Engineer: An arginine between a strand and a glycine-rich loop marks this site on the target, an Rrf2 family transcriptional regulator. The target sequence is MQLTTHSDYAMRLLIYLAIHPGDRPATVKDAAERYGISTNHLAKVAQKLVQEKIVLSQRGRGGGLKLAVQPVDINIGKLIRKTENLELLECFGDQCACPIDNVCILYSALRKAQKAFLDVLDGYTLEDVVKNKAKLLQSLNVA

The starting minibinder, 65 residues long, is GYSDAAEEAVRELGAEYGEYAEDIMWILLQRVEPPEDKDEVAEMARDMLADYPDLAERFIRALRA

This is the structural model for those sequences.
Amino acid sequence: MQLTTHSDYAMRLLIYLAIHPGDRPATVKDAAERYGISTNHLAKVAQKLVQEKIVLSQRGRGGGLKLAVQPVDINIGKLIRKTENLELLECFGDQCACPIDNVCILYSALRKAQKAFLDVLDGYTLEDVVKNKAKLLQSLNVA
Amino acid sequence: GYSDAAEEAVRELGAEYGEYAEDIMWILLQRVEPPEDKDEVAEMARDMLADYPDLAERFIRALRA
């Protein structure tokens, strides 16, 4: 099972913004270079995070991106629900055509698995994820 | 980099198309740091500004001014 590239890059960008030195905003180019990932893809992710008001775009020269809210207020489980389609089967959606859907043990088992996954992530905030800031900065080669 | 004329044009387009459109254009414009390829930014503008009538091409003209 693999999260989408969008969710992966959203979490990476938020981590970067949370640990980035506070003397200037970060750019998409800076973050993408530090992670070795597509600048174009990360720009699309940044656009969505600005739309969601999780990230702010500071305009002008010397501008860039910064967190719109504190890291403690960014819950990882809530973020994943916004960035992923967690319908593991067609029957998780509004339109289920499966003839055994009301007696399907597989559906029930996958519902439990989905809940367990989200329950774990609901216990983390971005602040929790970046509490090893010094180690993250070293790995990303950020001064 | 980008010119002062490009910056002015983006601010005028932002006043016309709204705050969210302007935020997208600044995300794109701030990618034009040396040695940023303006052609790559132009292709991204066509994707990211696709929902706004004519905006991508107006931004690209400003970017290349």
């Amino acid at each position: 099972m693999q999260l989408t590239t969008h969710s992966d890059y959203a979490m990476r960008l938020l981590i970067y913004l949370a640990i980035h030195p506070g003397d200037r905003p970060a750019t998409v180019k800076d973050a993408a270079e530090r992670y070795g990932i597509s600048t174009n893809h990360l720009a699309k992710v940044a656009q969505k995070l600005v739309q969601e008001k999780i990230v702010l775009s500071q305009r002008g020269r010397g501008g860039g991106l910064k967190l719109a809210v504190q890291p403690v207020d960014i819950n990882i489980g809530k973020l994943i629900r916004k960035t992923e389609n967690l319908e593991l089967l067609e029957c998780f959606g509004d339109q289920c055509a499966c003839p055994i859907d009301n007696v399907c043990i597989l559906y029930s088992a996958l519902r439990k698995a989905q809940k367990a996954f989200l329950d774990v992530l609901d216990g983390y905030t971005l602040e929790d994820v970046v509490k090893n800031k010094a180690k993250l900065l070293q790995s990303l080669n950020v001064a | 980099g980008y010119s002062d004329a490009a910056e002015e044009a983006v601010r005028e387009l932002g006043a016309e198309y709204g705050e969210y459109a302007e935020d997208i254009m600044w995300i794109l414009l701030q990618r034009v740091e040396p040695p940023e390829d303006k052609d790559e930014v132009a292709e991204m503008a066509r994707d990211m500004l696709a929902d706004y009538p004519d905006l991508a091409e107006r931004f690209i003209r400003a970017l290349r001014a």

Analyst: Every structure and binding outcome here is predicted from modelled complexes, not measured.

Engineer: Binder Y2, in the opening loop, lies against target R61 and hydrogen-bonds to it through its own backbone. Does Y2S strengthen or weaken the complex?

Analyst: Neither, by prediction. S2 holds no steady contact, but binder E7 engages R61 more closely, perhaps compensating. The start remains the working design.

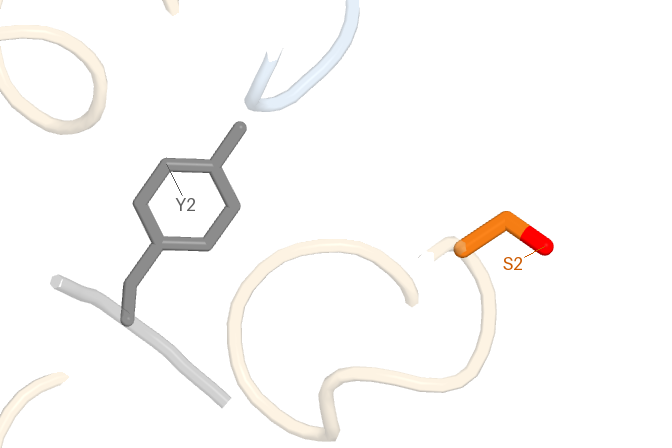
Y2S, with the old binder laid onto the new pose, the old side chain gray and the new orange; target residues, otherwise blue, are too distant to draw. Throughout, dashed lines are the polar contacts of just the one model drawn; the description keeps to bonds found in a majority of the models.

Engineer: Binder D23, on helix 2, touches target V50 and S57 and forms a salt bridge with R59. Does D23E make a weaker binder?

Analyst: Yes, a weaker one is predicted, with no reliable pose. The charge is unchanged, so the extra length probably fits poorly. D23 stays.

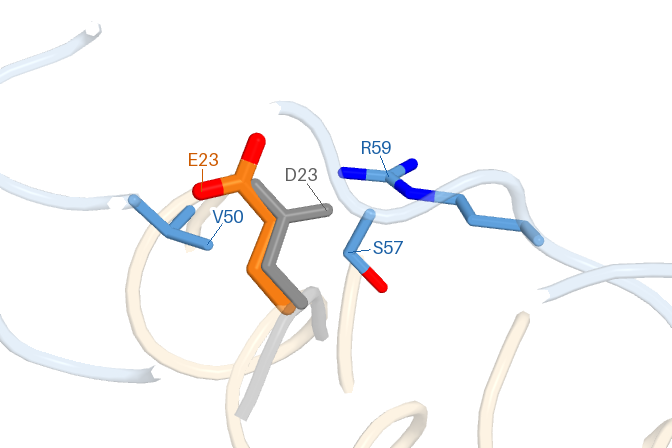
D23E beside target V50, S57 and R59.

Engineer: On the same helix, E19's backbone bonds to target R59, and I27 rests on target A46 and L65. Could E19D+D23E+I27A weaken the interaction?

Analyst: Yes, that is expected, and the variant has no convincing placement. Alanine may forfeit hydrophobic packing, but D23E alone could explain the loss.

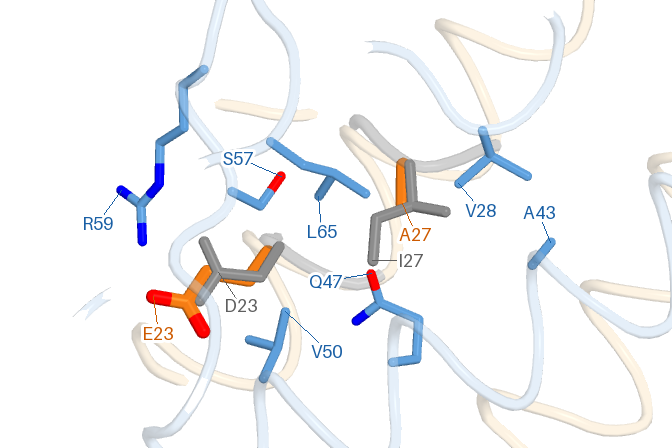
I27A and D23E near target V50, S57, R59 and L65.

Engineer: On binder helix 3, M44 touches target N40 and K44, and D47 pairs with that lysine. Which way does M44R+D47A move the complex?

Analyst: Toward weaker predicted binding, with an uncertain pose. Adding a positive charge and removing a negative one beside a lysine may be unfavorable, though the mutations aren't separated.

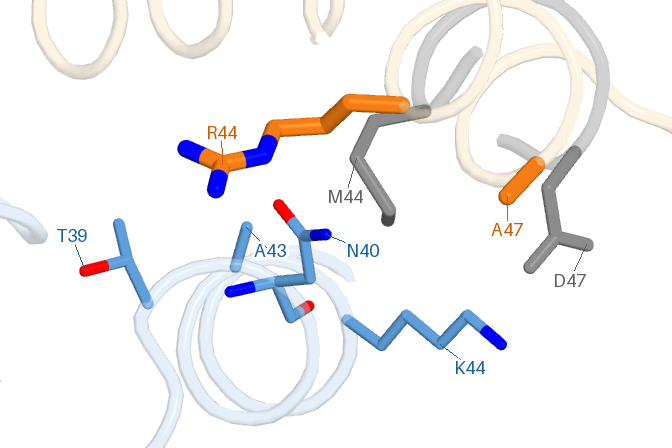
M44R+D47A laid onto the earlier pose, with target T39, N40, A43 and K44.

Engineer: Binder E19 and E22 both meet target R59, by a backbone bond and a salt bridge respectively. Is E19Y+E22D a weaker binder?

Analyst: Yes, it is predicted weaker. Aspartate might reach the arginine less well, but without a dependable pose neither mutation can be blamed.

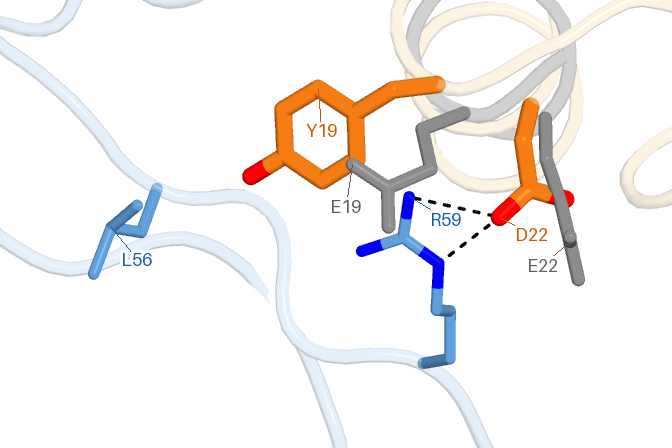
E19Y+E22D with target L56 and R59.

Engineer: Could E22K+I27K weaken the interaction? It replaces that partner of target R59 and the isoleucine against target A46 and L65.

Analyst: Yes, modelled binding weakens, and the placement is unresolved. One lysine plausibly repels R59 while the other brings charge into a hydrophobic patch. The start is still the working design.

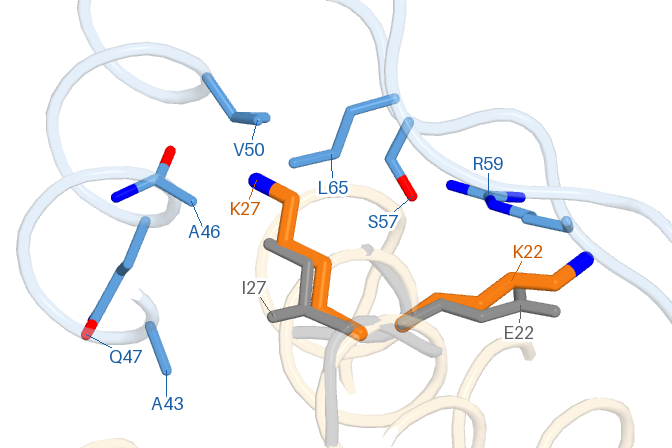
E22K+I27K laid onto the earlier pose, near target A46, R59 and L65.

Engineer: Binder I24, on helix 2, leans on target Q47. Does I24T strengthen or weaken the complex?

Analyst: It is predicted to strengthen it. Threonine keeps the packing and adds a hydrogen bond to Q47, although binder Y20 loses its bond to that residue's backbone. A hydroxyl probably suits the polar amide better. I24T is carried forward.

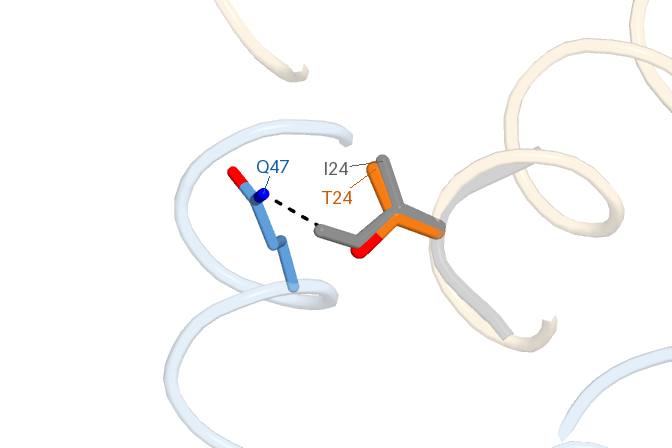
I24T beside target Q47.

Engineer: Binder W26, on helix 2, covers target R59 and G60. Binder S3 grazes target R61, and binder E36 now has no steady partner. Does S3A+W26K+E36Y make a weaker binder?

Analyst: Yes, far weaker by prediction, with no trustworthy pose. Trading a broad ring for a positive charge beside R59 is a plausible cause, though it isn't isolated.

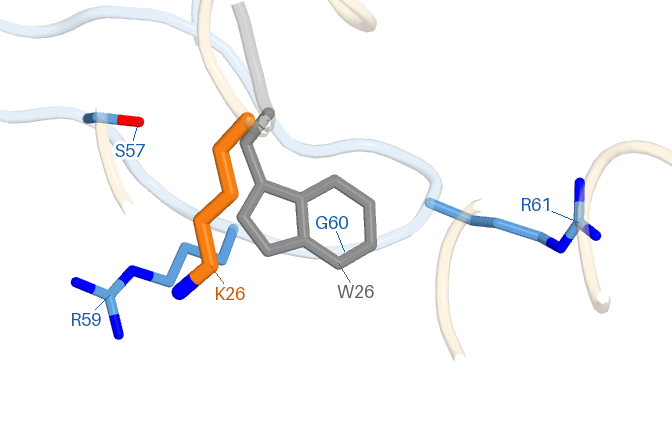
W26K laid onto the earlier pose, with target S57, R59, G60 and R61.

Engineer: The binder's own R61, on helix 4, makes no lasting target contact. Could R61E weaken the interaction?

Analyst: Unlikely; computed binding stays similar. Glutamate finds no partner either, which probably explains why the charge reversal is tolerated. It isn't kept.

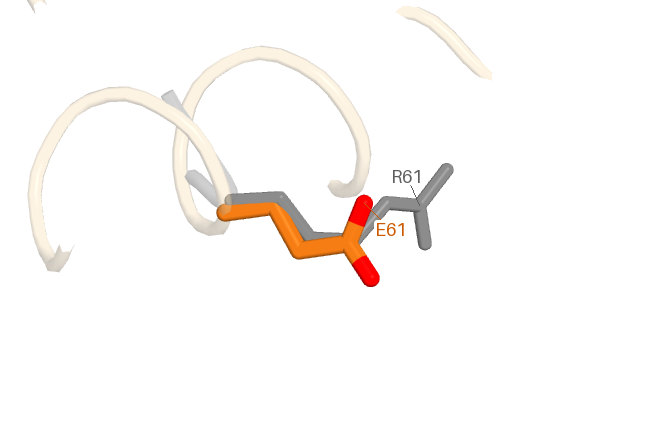
Binder R61E, with no target residue close enough to draw.

Engineer: Binder Y20, on helix 2, now only brushes target Q51. Does Y20E help or hurt the complex?

Analyst: It helps, by prediction, and joins the working design. E20 also just brushes Q51, so the contacts don't explain the gain.

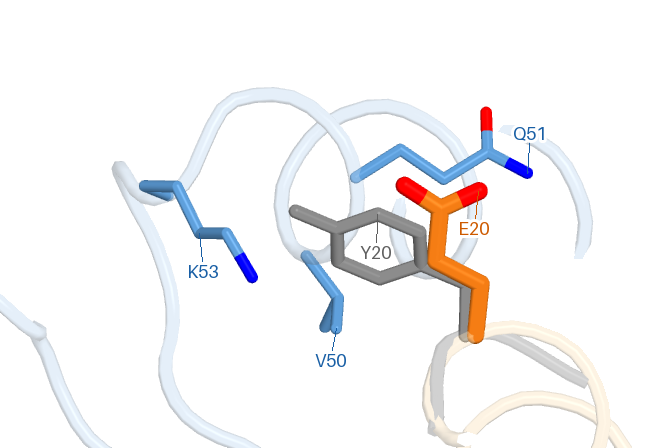
Y20E with target V50, Q51 and K53.

Engineer: Binder R31, on helix 2, touches target T39 and hydrogen-bonds to N40, while binder A21 and E36 lack steady contacts. Is A21V+R31Q+E36G a weaker binder?

Analyst: No, it is predicted to be stronger. Q31 settles against target V28 and K29 and bonds to K29's backbone; G36 skims K29, and V21 has no partner. A neutral amide may suit the lysine's surroundings better than arginine, but the credit can't be divided. All three are kept.

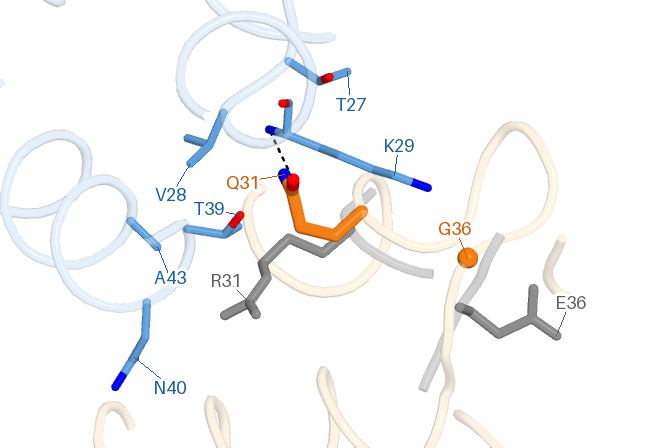
R31Q and E36G near target V28, K29, T39 and N40.

Engineer: Binder Q30, on helix 2, bonds to the backbone of target Q58 and G60 and rests on G63. Could Q30F+G36S, which also replaces the glycine skimming target K29, weaken the interaction?

Analyst: Yes, weakening is expected. F30 lies on target G60 and R61, S36 loses touch, and the binder's opening loop loses contacts with R61. Phenylalanine's inability to make glutamine's hydrogen bonds is a likely factor.

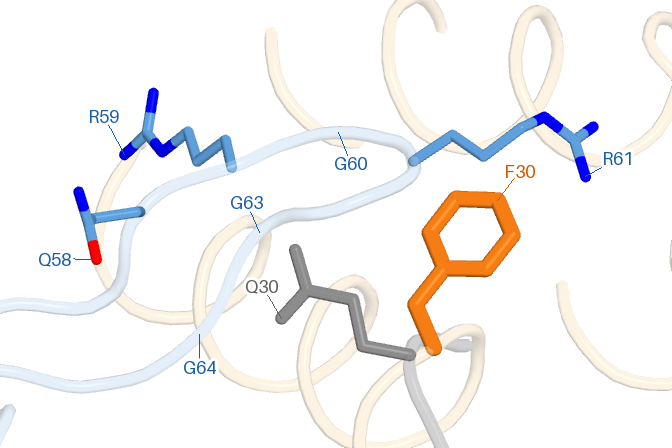
Q30F near target Q58, G60, R61 and G63.

Engineer: Binder E22 still presses against target R59 and pairs with its charge. Does E22Q strengthen or weaken the complex?

Analyst: Neither, as modelled. Glutamine keeps the packing without the salt bridge, suggesting this charge is dispensable. The working design retains E22.

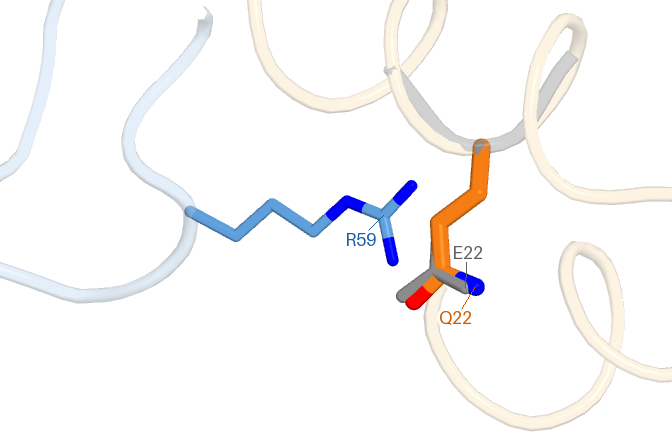
E22Q beside target R59.

Engineer: D23S+Q30Y replaces the aspartate at target V50, S57 and R59, and the glutamine holding the target loop's backbone. Is that a weaker binder?

Analyst: Yes, predicted to be much weaker. S23 loses the salt bridge and scarcely reaches V50 and S57. Y30 lies on target G60 and R61 and bonds to R61, but the backbone bonds are gone. Both losses may contribute.

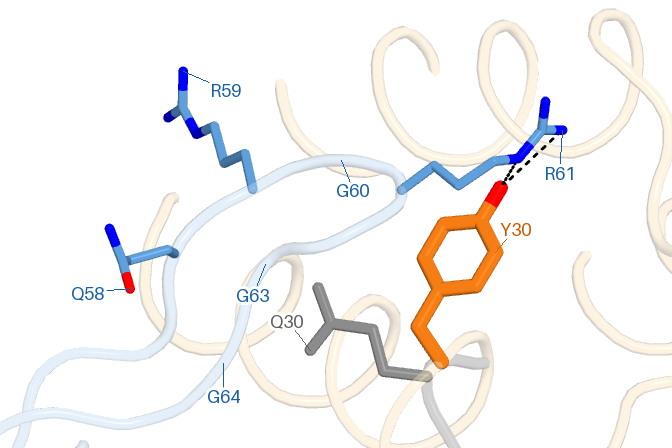
Q30Y near target Q58, G60, R61 and G63.

Engineer: Binder M44 now touches target T39 and N40, and binder D47 engages N40 and K44. Could Q30N+M44Y+D47E, again changing the loop-binding glutamine, weaken the interaction?

Analyst: Yes, the predicted loss is large. Y44 and E47 keep those partners, but N30 hardly reaches the loop, and binder Q31 loses its bond to target K29. Asparagine has the same amide but seems too short, though it isn't changed alone.

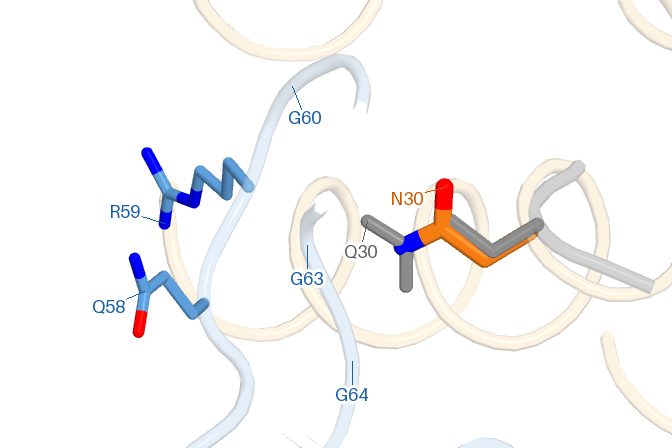
Q30N near target Q58, G60, G63 and G64.

Engineer: Binder P34, in a loop, and R64, on helix 4, have no steady target contacts. Does P34E+R64L strengthen or weaken the complex?

Analyst: It strengthens the modelled complex, and both are kept. Neither new residue holds the target, but binder E33 gains packing against target K29, and binder D37 gains a salt bridge to it. Removing proline may let the loop adjust, although R64L could also contribute.

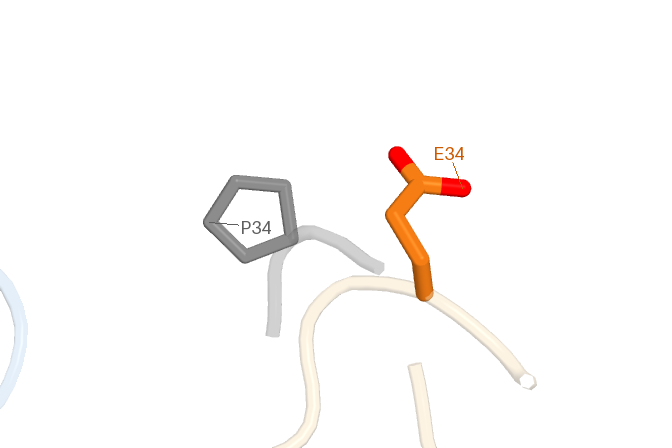
P34E, with the old binder laid onto the new pose and no target residue close enough to draw.

Engineer: Binder E33 pairs with target K29 but sits near the target's own E33, while binder W26 and Q30 hold the loop around target G60. Does W26K+Q30H+E33L make a weaker binder?

Analyst: Yes, far weaker in the prediction. H30 keeps the backbone bonds, but L33 gives up the salt bridge. K26 bonds to target S57's backbone while placing positive charge beside R59, and binder E19 and E22 lose contacts with that arginine. Repulsion may be part of the cause.

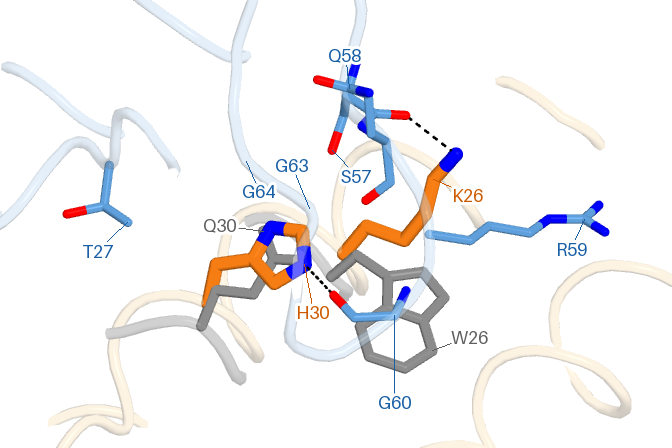
Q30H and W26K near target S57, Q58, R59 and G60.

Engineer: Binder A50 sits in a loop without a steady target partner. Could A50P weaken the interaction?

Analyst: Unlikely; binding is expected to stay similar. Proline makes no lasting contact either, and the loop apparently tolerates its rigidity. A50 stays.

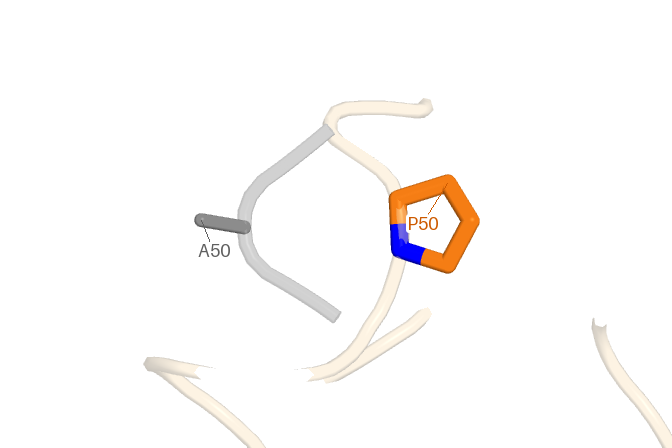
A50P, with the old binder laid onto the new pose and no target residue near enough to show.

Engineer: Binder W26 covers target R59 and G60, binder Q30 bonds to that loop's backbone, and binder E33 pairs with target K29. Does W26Q+Q30H+E33D strengthen or weaken the complex?

Analyst: It is predicted to weaken it. D33 keeps the salt bridge, and Q26 touches R59 and bonds to G60's backbone. H30 also bonds to G60 but misses target Q58. That missing bond or the lost tryptophan surface may be responsible.

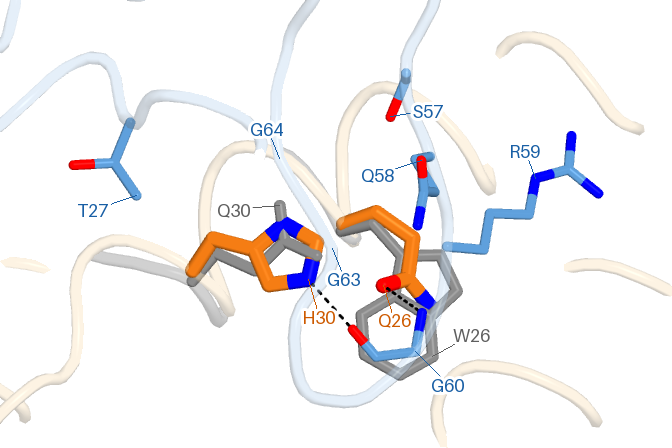
Q30H and W26Q near target Q58, R59, G60 and G63.

Engineer: Which design comes out best overall?

Analyst: The one carrying Y20E+A21V+I24T+R31Q+P34E+E36G+R64L, which has a confidently modelled interface and is predicted to bind far better than the start. Its sequence is GYSDAAEEAVRELGAEYGEEVEDTMWILLQQVEEPGDKDEVAEMARDMLADYPDLAERFIRALLA

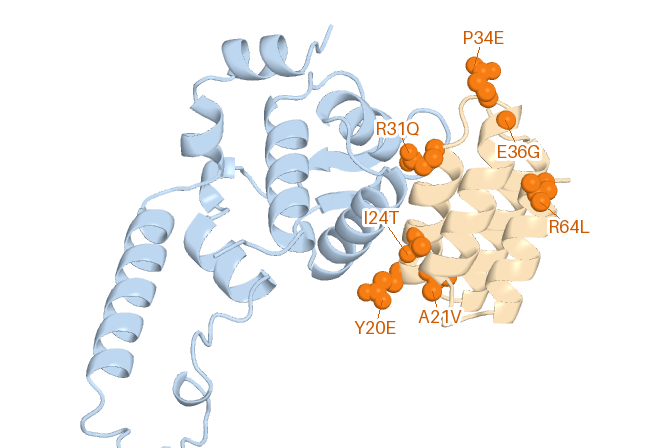
The whole final complex, with the target pale blue, the binder pale orange and side chains that differ from the start as orange spheres.

Engineer: What does this target want from a binder?

Analyst: The predictions favor a helix 2 that fits closely around target R59 and its glycine-rich loop. On the binder, that means a short acid at 23, a broad aromatic ring at 26 and a glutamine at 30 to reach the loop's backbone, along with a hydrophobic residue at 27 against target L65 and threonine at 24 to bond to target Q47. Of these, only 23 and 24 are supported by single mutations.

Around that core, the favored design meets the target's positive charges with acids: binder D4 and E7 at target R61, binder E33 and D37 at target K29, and binder D47 at target K44. Binder Q31 holds K29's backbone, and binder M44 and M48 add packing. Glutamate is also favored at binder position 20, for unclear reasons, while the charge at 22 appears optional.

The predictions argue against lengthening binder D23 and, on the evidence of combined mutations, against replacing Q30 or putting positive charge beside target R59, K44 or the hydrophobic patch at L65.